The target is a DUF2508 family protein, or possibly one domain of it, and the binder is an antibody Fv with a heavy chain (HC) and a light chain (LC).

Target sequence: MKELKETIADMTSTDYRRRMAAEYNQLKIRVEKLENMLDDLDAGTLPFTPRCPRSLLYCQYRAMLKYLNALELRAAVEGIML

Starting antibody: VH: EVQLQESGTELVKPGASVKISCKASGYTSTFYFDHWVKQRPEQGLEWIGYIAPDIDIIKYNEKFKVKATLTADQSSSTAYMQLNSLTSEDSAVYFCKRSTGYRSRGQYWGQGTTLTVSS VL: DIELTQSPSSLSASLGGKVTITCKASQDISNYLGWYQHKPGKGPRLLIHYASKLVPGIPSRFRGSGSGRDYSFSISNLEGGDIATYYCLQYYKGSTFGGGTKLEIK

Here is the predicted structure of the unmutated complex.
């Protein structure tokens, strides 16, 4: 699942397994986009200057990675395919 | 310049344990992923796992989940891998690799640690 | 687990020539594939990331392409320094190396 719009239908599914997979996929997409931006920032190849300080963006990135890891652990315990 | 220095070559007996270290110098961030890779000449490269000390995350390849234990000392920028119950199958070169993000392209490699398990 | 089938396992080619190595994934890995060069006594060296993006400092005679499950890597204008083993690596879910390709130059 590669695009945010592809997660929308399952976000409101009556099946909690679909909702959790959609939550995970949305977060994963957002993590990957933020990581790409931070890589470009650190390499000096980003075509714009973010208004937020680098340290704040990394703070968000760390929080998102911890969240992503927790969803992976929950999925493993509950036997949900991510 | 970032450099990863691994511990020296080890010769050990079957059944023993070994702890391999990987110390980074010249790396100024506290955020990183330290990976370990096993290399055997006829069997190529195998990813063992990573540790991200800043966010308290450790991930293992299931094949190595029992064999390997990853730890770190973030204050000295040093990663450790302990290998237990050694057999001849564990004889290999072990590399550490530091990356700057979860899927990022930034990578630094150690020189490798040769482990020989012989009776 | 995601498997990578790398082909061929070995190659022999001439100086100035071109070689191509392929890597097929067991599932779509969305271009999260890197290509590494490994020489004895040294750590692996990343040449290409995200299927086709050249790492800074790597000569443009190294190329990567592909998408989905099917990826290719080529070296043009082969030099003696290109003698090495080459590996693909997926980093979409965990990490998995391909089986490697030993390159010899005659």
């Amino acid at each position: 699942m590669k695009e945010l719009k592809e997660t929308i239908a399952d976000m409101t599914s009556t099946d909690y397994r679909r909702r959790m997979a959609a939550e995970y996929n949305q977060l994963k997409i957002r993590v990957e986009k933020l990581e790409n931006m931070l890589d470009d920032l650190d390499a000096g190849t980003l075509p714009f200057t973010p208004r937020c300080p680098r340290s704040l963006l990394y703070c968000q990135y760390r929080a998102m990675l911890k969240y992503l890891n927790a969803l992976e652990l929950r999925a493993a315990v509950e036997g949900i395919m991510l | 310049e970032v450099q990863l220095q691994e511990s020296g070559t080890e010769l050990v007996k079957p059944g023993a344990s070994v702890k391999i270290s990987c110390k980074a110098s010249g790396y100024t961030s506290t955020f990183y992923f330290d990976h370990w890779v096993k290399q055997r000449p006829e069997q190529g490269l195998e990813w063992i796992g990573y540790i991200a000390p800043d966010i308290d995350i450790i991930k293992y390849n299931e094949k190595f989940k029992v064999k390997a234990t990853l730890t770190a000392d973030q204050s000295s920028s040093t990663a450790y891998m302990q290998l237990n119950s050694l057999t001849s199958e564990d004889s290999a070169v072990y590399f550490c690799k530091r990356s700057t993000g979860y899927r990022s392209r930034g990578q630094y490699w150690g020189q490798g640690t040769t482990l020989t398990v012989s009776s | 687990d995601i498997e990578l089938t790398q082909s061929p396992s070995s190659l022999s080619a001439s100086l100035g020539g071109k070689v191509t190595i392929t890597c097929k994934a067991s599932q779509d890995i969305s271009n999260y594939l890197g290509w590494y060069q490994h020489k004895p006594g040294k750590g692996p060296r990343l040449l290409i990331h995200y299927a086709s993006k050249l790492v800074p400092g790597i000569p443009s005679r190294f190329r990567g392409s592909g998408s989905g499950r099917d990826y290719s890597f080529s070296i043009s204008n082969l030099e003696g320094g290109d003698i090495a083993t080459y590996y693909c690596l997926q980093y979409y879910k965990g990490s998995t190396f391909g089986g490697g390709t030993k390159l010899e130059i005659k």

The site is mostly helical. One stretch is rich in acids, including E32, E35, D39 and D40, with K28 nearby. Another presents Y61, R62, L65, K66, N69 and E72, and loop residues at the chain ends complete the surface.

All structures and binding effects here are computed, and none is measured. Each candidate is compared with the reference, the best design so far. Antibody residues carry HC or LC and are numbered sequentially along each chain; unprefixed residues are the target's.

What follows from K to R at HC position 59 and K to R at LC position 93? HC K59 hydrogen-bonds to N69 and forms a salt bridge with E72, while LC K93 grazes L82.

Prediction: The pair is predicted to be neutral, so the starting design remains the reference. HC R59 keeps the salt bridge but loses N69, and LC R93 hydrogen-bonds to the L82 backbone. With both charges preserved, the small gains and losses probably cancel.

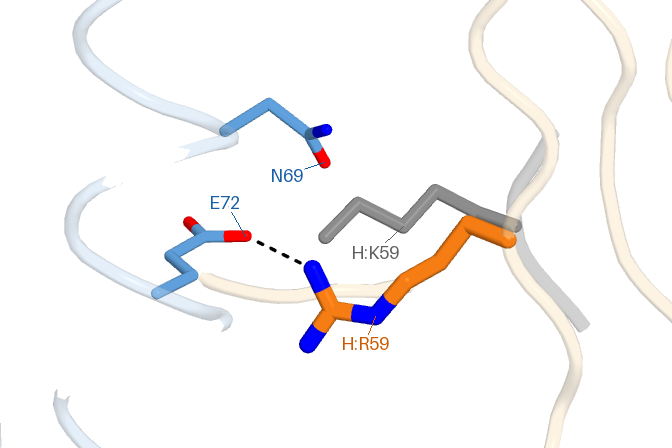
K to R at HC position 59 beside N69 and E72, with the old side chain gray, the new one orange and target residues blue. Each close-up shows one of several predicted models, with close polar atoms joined by dashes; the description keeps to bonds found in a majority of the models.

How does the antibody respond to D to L at HC position 54 with S to N at HC position 104? HC D54 forms a salt bridge with R62, and HC S104 has a backbone hydrogen bond to E35.

Prediction: Predicted affinity is about the same, and neither mutation is kept. HC L54 only brushes R62, and HC N104 makes no lasting contact, suggesting that neither original interaction is essential.

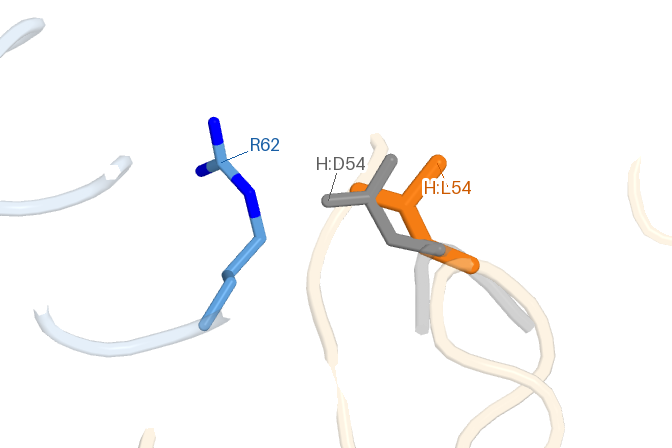
D to L at HC position 54, with R62.

What about D to E at HC position 54 alone, lengthening the acid that pairs with R62?

Prediction: The predicted effect is negligible, and the reference stands. HC E54 retains the salt bridge and also lies against R62. Either acid can apparently reach this flexible arginine.

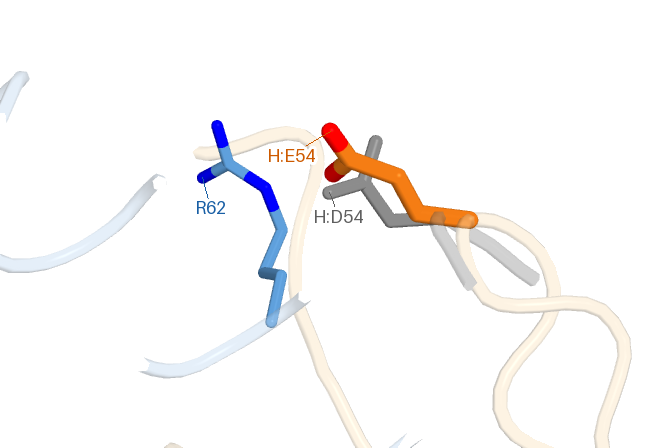
D to E at HC position 54, with R62.

Suppose D to E at HC position 54, opposite R62, comes with Y to F at LC position 32? LC Y32 rests against E32 and hydrogen-bonds to it.

Prediction: This candidate is predicted to bind worse and is dropped. LC F32 still touches E32 but has no hydroxyl to donate a hydrogen bond, and HC Y102 loses contact with L68. Since the HC mutation is neutral alone, the missing hydroxyl is the likely cause.

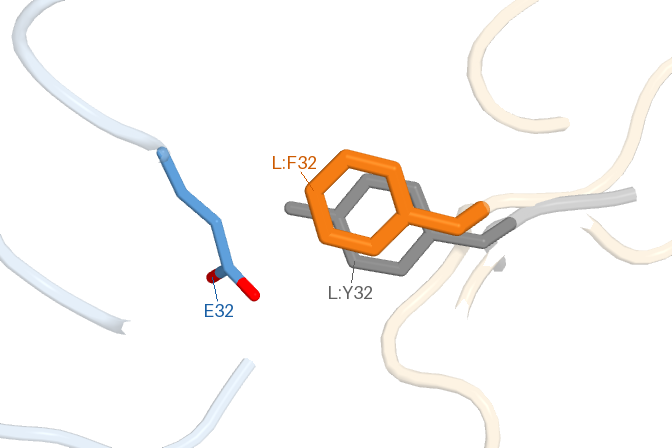
Y to F at LC position 32, with E32.

What comes of F to L at HC position 31 and D to E at LC position 28? HC F31, in the first heavy-chain loop, lies against Y61, R62 and L65; LC D28 has no stable contact.

Prediction: Computed binding hardly changes, and the reference is retained. HC L31 exchanges L65 for Y58, HC T30 gains a hydrogen bond to R62, and LC E28 just reaches M1. Leucine seems to cover enough of this patch to stand in for the ring.

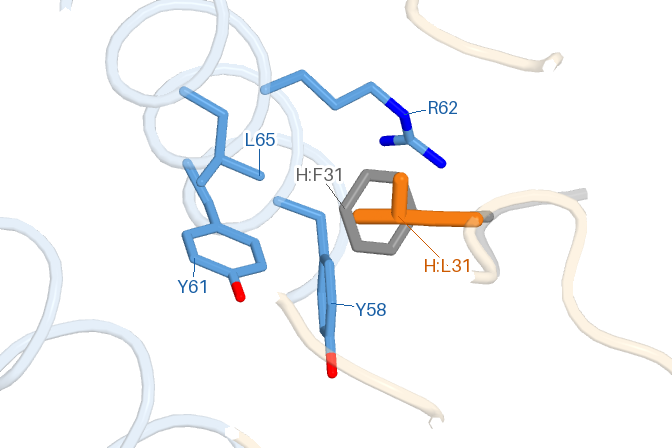
F to L at HC position 31, with Y58, Y61, R62 and L65.

How do I to R at HC position 55 and I to F at HC position 57 fare? In the second heavy-chain loop, HC I55 nestles against R62, L65 and K66, and HC I57 touches N69.

Prediction: The predicted effect is strongly negative, and both are discarded. The candidate cannot be placed reliably on the target, so its contacts are unknown. An arginine beside R62 and K66 may be repelled, and the phenylalanine may crowd the helix, but their effects cannot be separated.

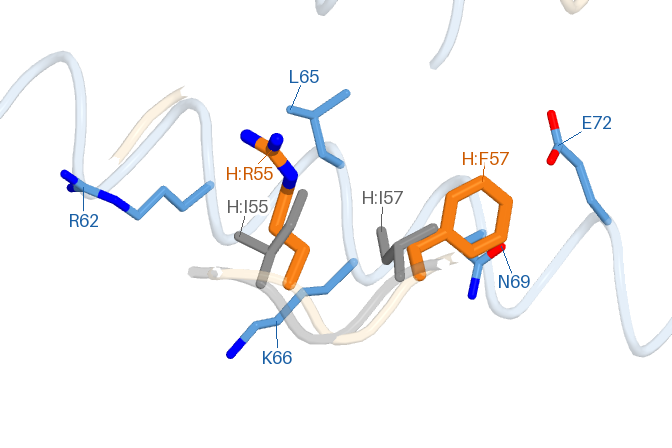
I to R at HC position 55 and I to F at HC position 57, laid onto the reference pose near R62, L65, K66 and N69.

What happens with F to M at HC position 31 and D to Y at HC position 54? The phenylalanine covers Y61, R62 and L65, and the aspartate pairs with R62.

Prediction: Predicted affinity is much lower, so the reference holds. HC M31 contacts Y58, Y61 and R62, while HC Y54 leans on R62 without a salt bridge. Similar contact changes were tolerated with leucine at either position, so they do not explain a drop this large.

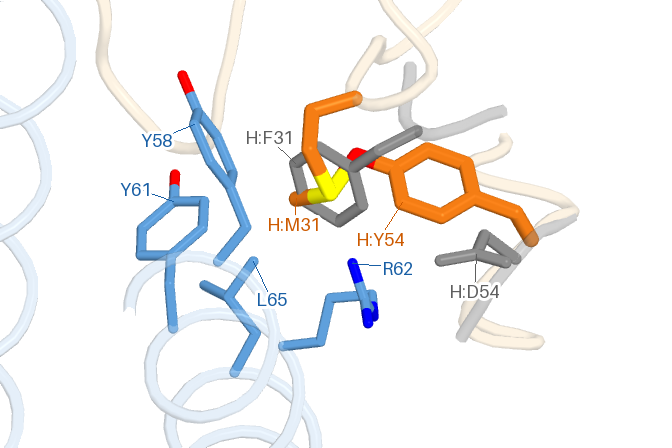
F to M at HC position 31 and D to Y at HC position 54, with Y58, Y61, R62 and L65.

What does F to T at HC position 31 do alone, replacing the ring that meets Y61, R62 and L65?

Prediction: It is predicted to be deleterious and is not kept. HC T31 touches and hydrogen-bonds to R62 but leaves Y61 and L65, and HC Y102 loses L68. A small polar side chain probably cannot make up for the lost hydrophobic cover.

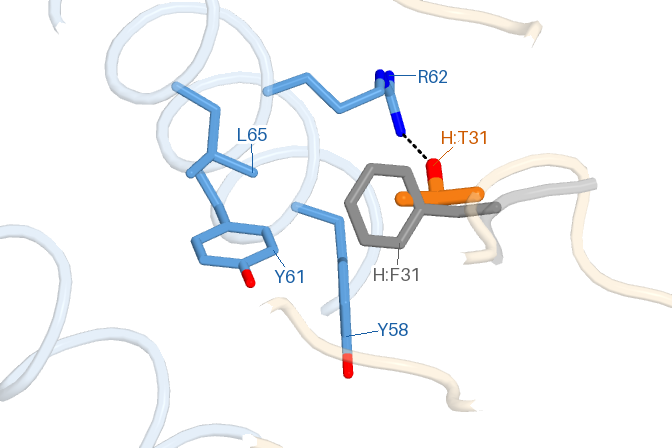
F to T at HC position 31, with Y58, Y61, R62 and L65.

Where do I to D at HC position 55 and R to N at HC position 103 lead? HC I55 contacts R62, L65 and K66. HC R103, in the third heavy-chain loop, pairs with E32 and bonds to E35 through the backbone, but sits near the positive K28.

Prediction: The combination is computed to be neutral and is set aside. HC D55 forms a salt bridge with R62 and touches K66, while HC N103 keeps only the backbone bond. The new charge pair and relief from K28 may offset the lost contacts, which include that of HC K59 with N69.

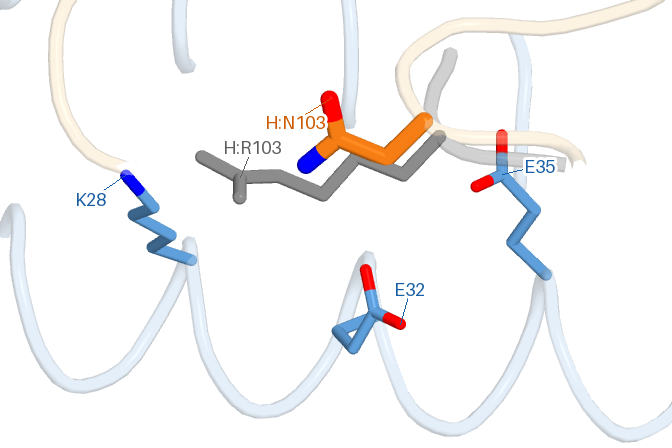
R to N at HC position 103, with K28, E32 and E35.

What is the effect of F to Y at HC position 33 and G to N at HC position 106? HC F33 skims L65, and HC G106 has no regular partner.

Prediction: This candidate is predicted to bind better and becomes the reference. HC Y33 settles against L65 and HC N106 hydrogen-bonds to D39, although HC K59 loses its bond to N69. Either new contact could contribute, since the mutations arrive together.

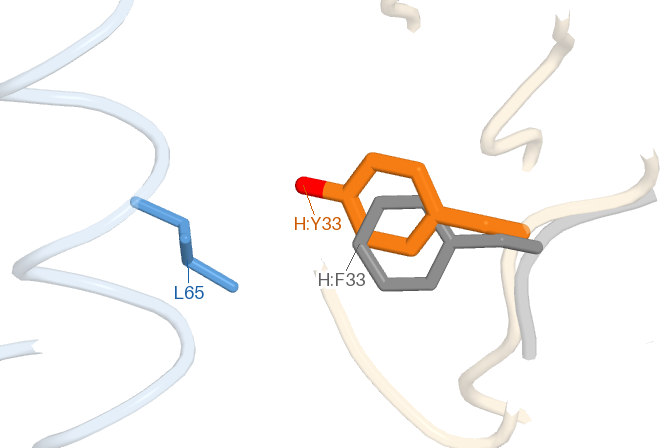
F to Y at HC position 33, with L65.

How about D to Q at HC position 54 with G to F at HC position 101? HC D54 pairs with R62, and HC G101 lightly touches E35 and Y61.

Prediction: The pair is computed to be unfavorable and is dropped. HC Q54 has no lasting contact. HC F101 reaches E35, L38, D39, Y58 and Y61, but neighboring HC Y102 loses its backbone bond to Y61 and its packing with L65 and L68. The added ring may push the loop out of its seat.

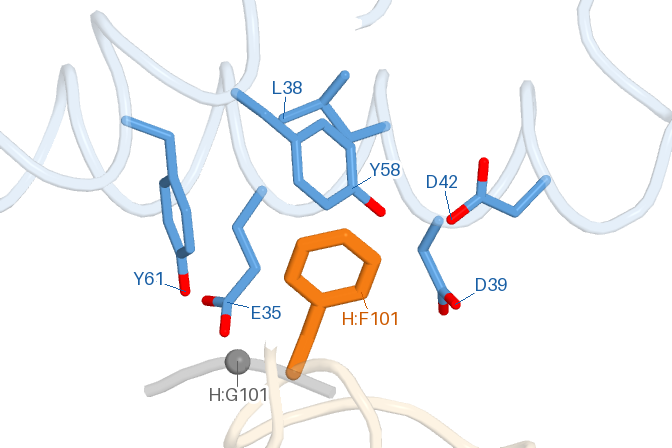
G to F at HC position 101, with E35, L38, D39, Y58 and Y61.

What results from Y to D at HC position 102? In the reference, this tyrosine makes backbone hydrogen bonds to E35 and Y61, lies against L65 and L68, and hydrogen-bonds to E72.

Prediction: The predicted effect is sharply negative, and the tyrosine stays. HC D102 scarcely reaches E35 and Y61, the antibody shifts, and the bonds from HC S104 to E35 and HC N106 to D39 disappear. New salt bridges elsewhere do not compensate. An acid probably suits neither the leucine patch nor the nearby glutamates.

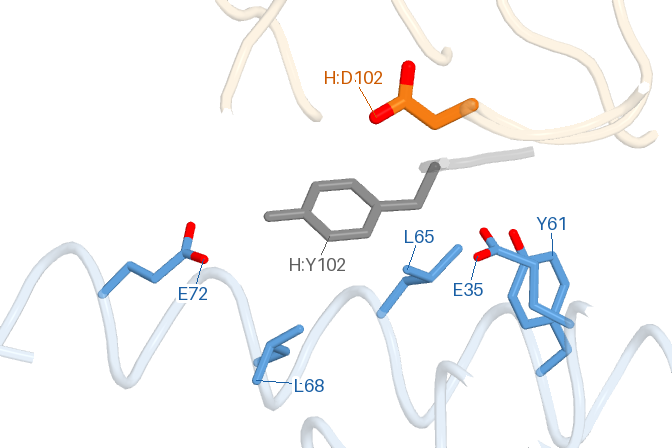
Y to D at HC position 102, with E35, Y61, L65, L68 and E72.

And R to Y at HC position 103? In this reference, the arginine keeps its backbone bond to E35 and remains close to K28, with no salt bridge to E32.

Prediction: Predicted affinity is higher, and this becomes the reference. HC Y103 retains the backbone bond, hydrogen-bonds to K28 and lies along V31, E32 and E35. The LC gains contacts with M1, Y24 and L82, while HC R105 loses its salt bridge to D40. Asparagine also removed the charge, without a net gain in its paired candidate, so the tyrosine's added contacts probably matter.

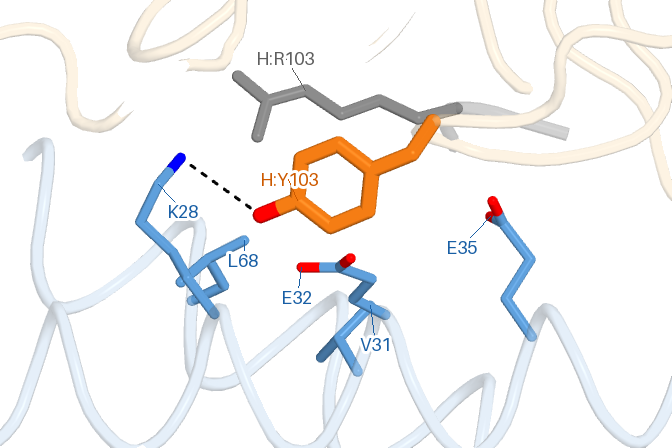
R to Y at HC position 103, with K28, V31, E32 and E35.

What do Y to L at HC position 102 and N to D at LC position 31 bring? HC Y102 contacts E35, Y61, L65, L68 and E72, and LC N31 rests against M1.

Prediction: Together they are predicted to be beneficial, and both enter the reference. HC L102 gives up L68 and E72 but keeps the backbone bonds and L65, which suggests that hydrophobic character matters more here than a ring. LC D31 forms a salt bridge with K2, and LC S30 bonds to the M1 backbone. The new charge pair may drive the gain, though neither mutation is tested alone.

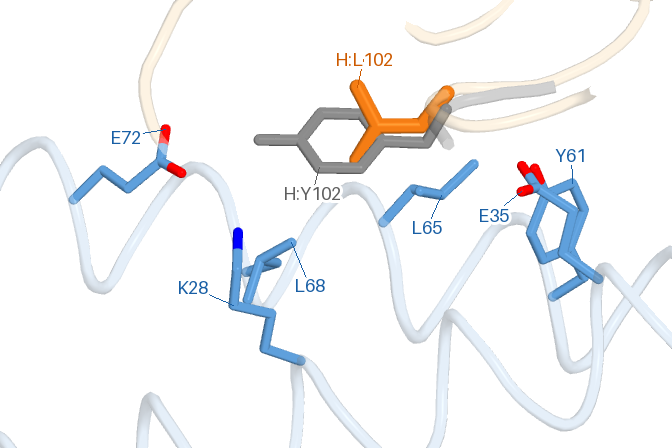
Y to L at HC position 102, with E35, Y61, L65, L68 and E72.

What follows from Y to P at HC position 33, where the ring lies against L65?

Prediction: The mutation is computed to be unfavorable and is not adopted. HC P33 only grazes Y58, and HC F31 loses Y61, R62 and L65. Proline likely reshapes the loop, disturbing its neighbor as well as removing a ring.

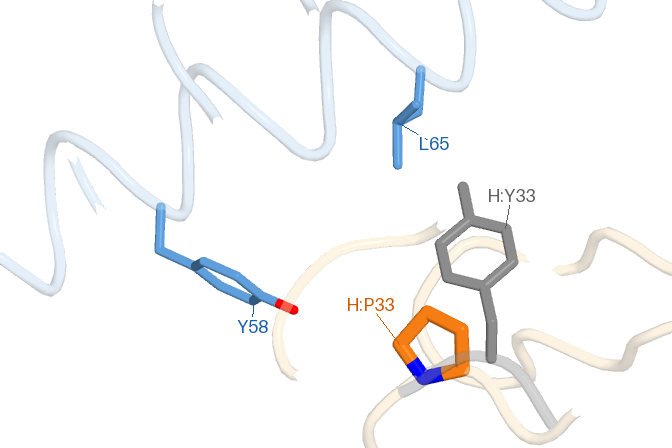
Y to P at HC position 33, with Y58 and L65.

How do R to L at HC position 105 and N to I at HC position 106 compare? HC R105 again pairs with D40 in this reference, and HC N106 hydrogen-bonds to D39.

Prediction: Predicted affinity is essentially level, and the reference is unchanged. HC L105 has no persistent contact, HC I106 rests against D39, and HC T100 picks up a hydrogen bond to that aspartate. These polar contacts appear replaceable.

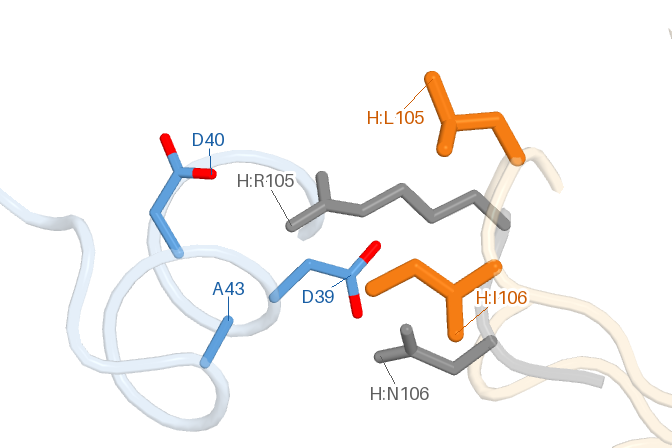
R to L at HC position 105 and N to I at HC position 106, with D39, D40 and A43.

What about Y to F at HC position 33, restoring the original residue beside L65?

Prediction: The reversal is predicted to be neutral, so tyrosine is retained. HC F33 also lies against L65, suggesting that the ring is what counts. The earlier gain may therefore owe more to HC position 106, although the surrounding sequence has since changed.

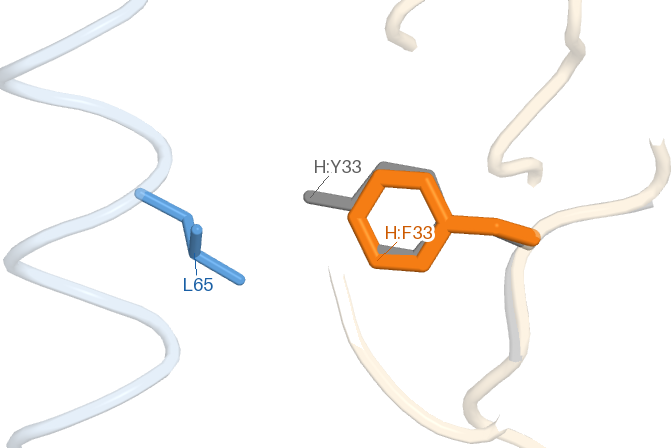
Y to F at HC position 33, with L65.

What does I to S at HC position 57 do, where the isoleucine touches N69?

Prediction: Computed binding is much the same, and the reference stays. HC S57 hydrogen-bonds to N69, HC I55 loses R62, and the LC gains contacts with N36 and M1. A polar contact seems to serve as well as packing against this asparagine.

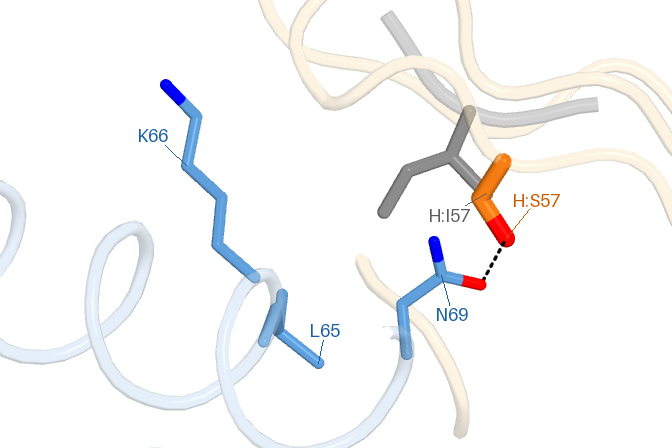
I to S at HC position 57, with L65, K66 and N69.

The best design overall carries F to Y at HC position 33, Y to L at HC position 102, R to Y at HC position 103, G to N at HC position 106 and N to D at LC position 31. It is predicted to bind far better than the starting antibody, and its interface is modelled with confidence.

Final antibody: VH: EVQLQESGTELVKPGASVKISCKASGYTSTFYYDHWVKQRPEQGLEWIGYIAPDIDIIKYNEKFKVKATLTADQSSSTAYMQLNSLTSEDSAVYFCKRSTGLYSRNQYWGQGTTLTVSS VL: DIELTQSPSSLSASLGGKVTITCKASQDISDYLGWYQHKPGKGPRLLIHYASKLVPGIPSRFRGSGSGRDYSFSISNLEGGDIATYYCLQYYKGSTFGGGTKLEIK

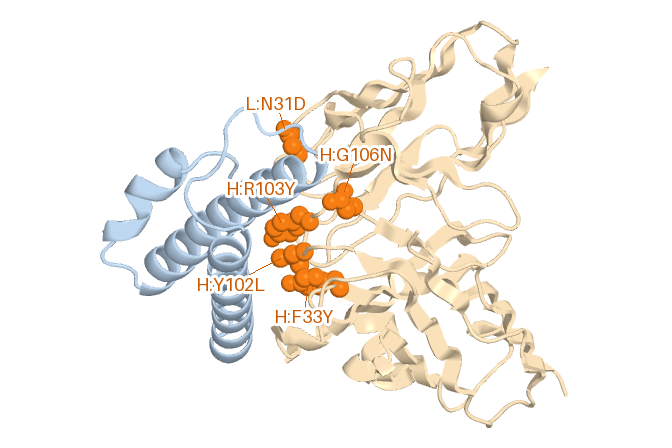
The final complex, with the target pale blue, the antibody pale orange and side chains that differ from the start as orange spheres.

So what does this target want from a binder? The predictions favor hydrophobic cover around Y61 and L65: phenylalanine or leucine at HC position 31, an aromatic ring at HC position 33, and leucine or tyrosine at HC position 102. Backbone hydrogen bonds from HC positions 102 to 104 hold the third loop against E35 and Y61, and tyrosine at HC position 103 suits K28 and V31. On the LC, they favor tyrosine at position 32 for its bond to E32 and, less certainly, aspartate at position 31 facing K2. HC positions 54, 57, 59, 105 and 106 tolerate some variation.

The predictions argue against an acid at HC position 102, proline at HC position 33 and threonine at HC position 31. Paired mutations also suggest avoiding bulk at HC position 101, positive charge at HC position 55 together with a ring at 57, and methionine at HC position 31 together with tyrosine at 54.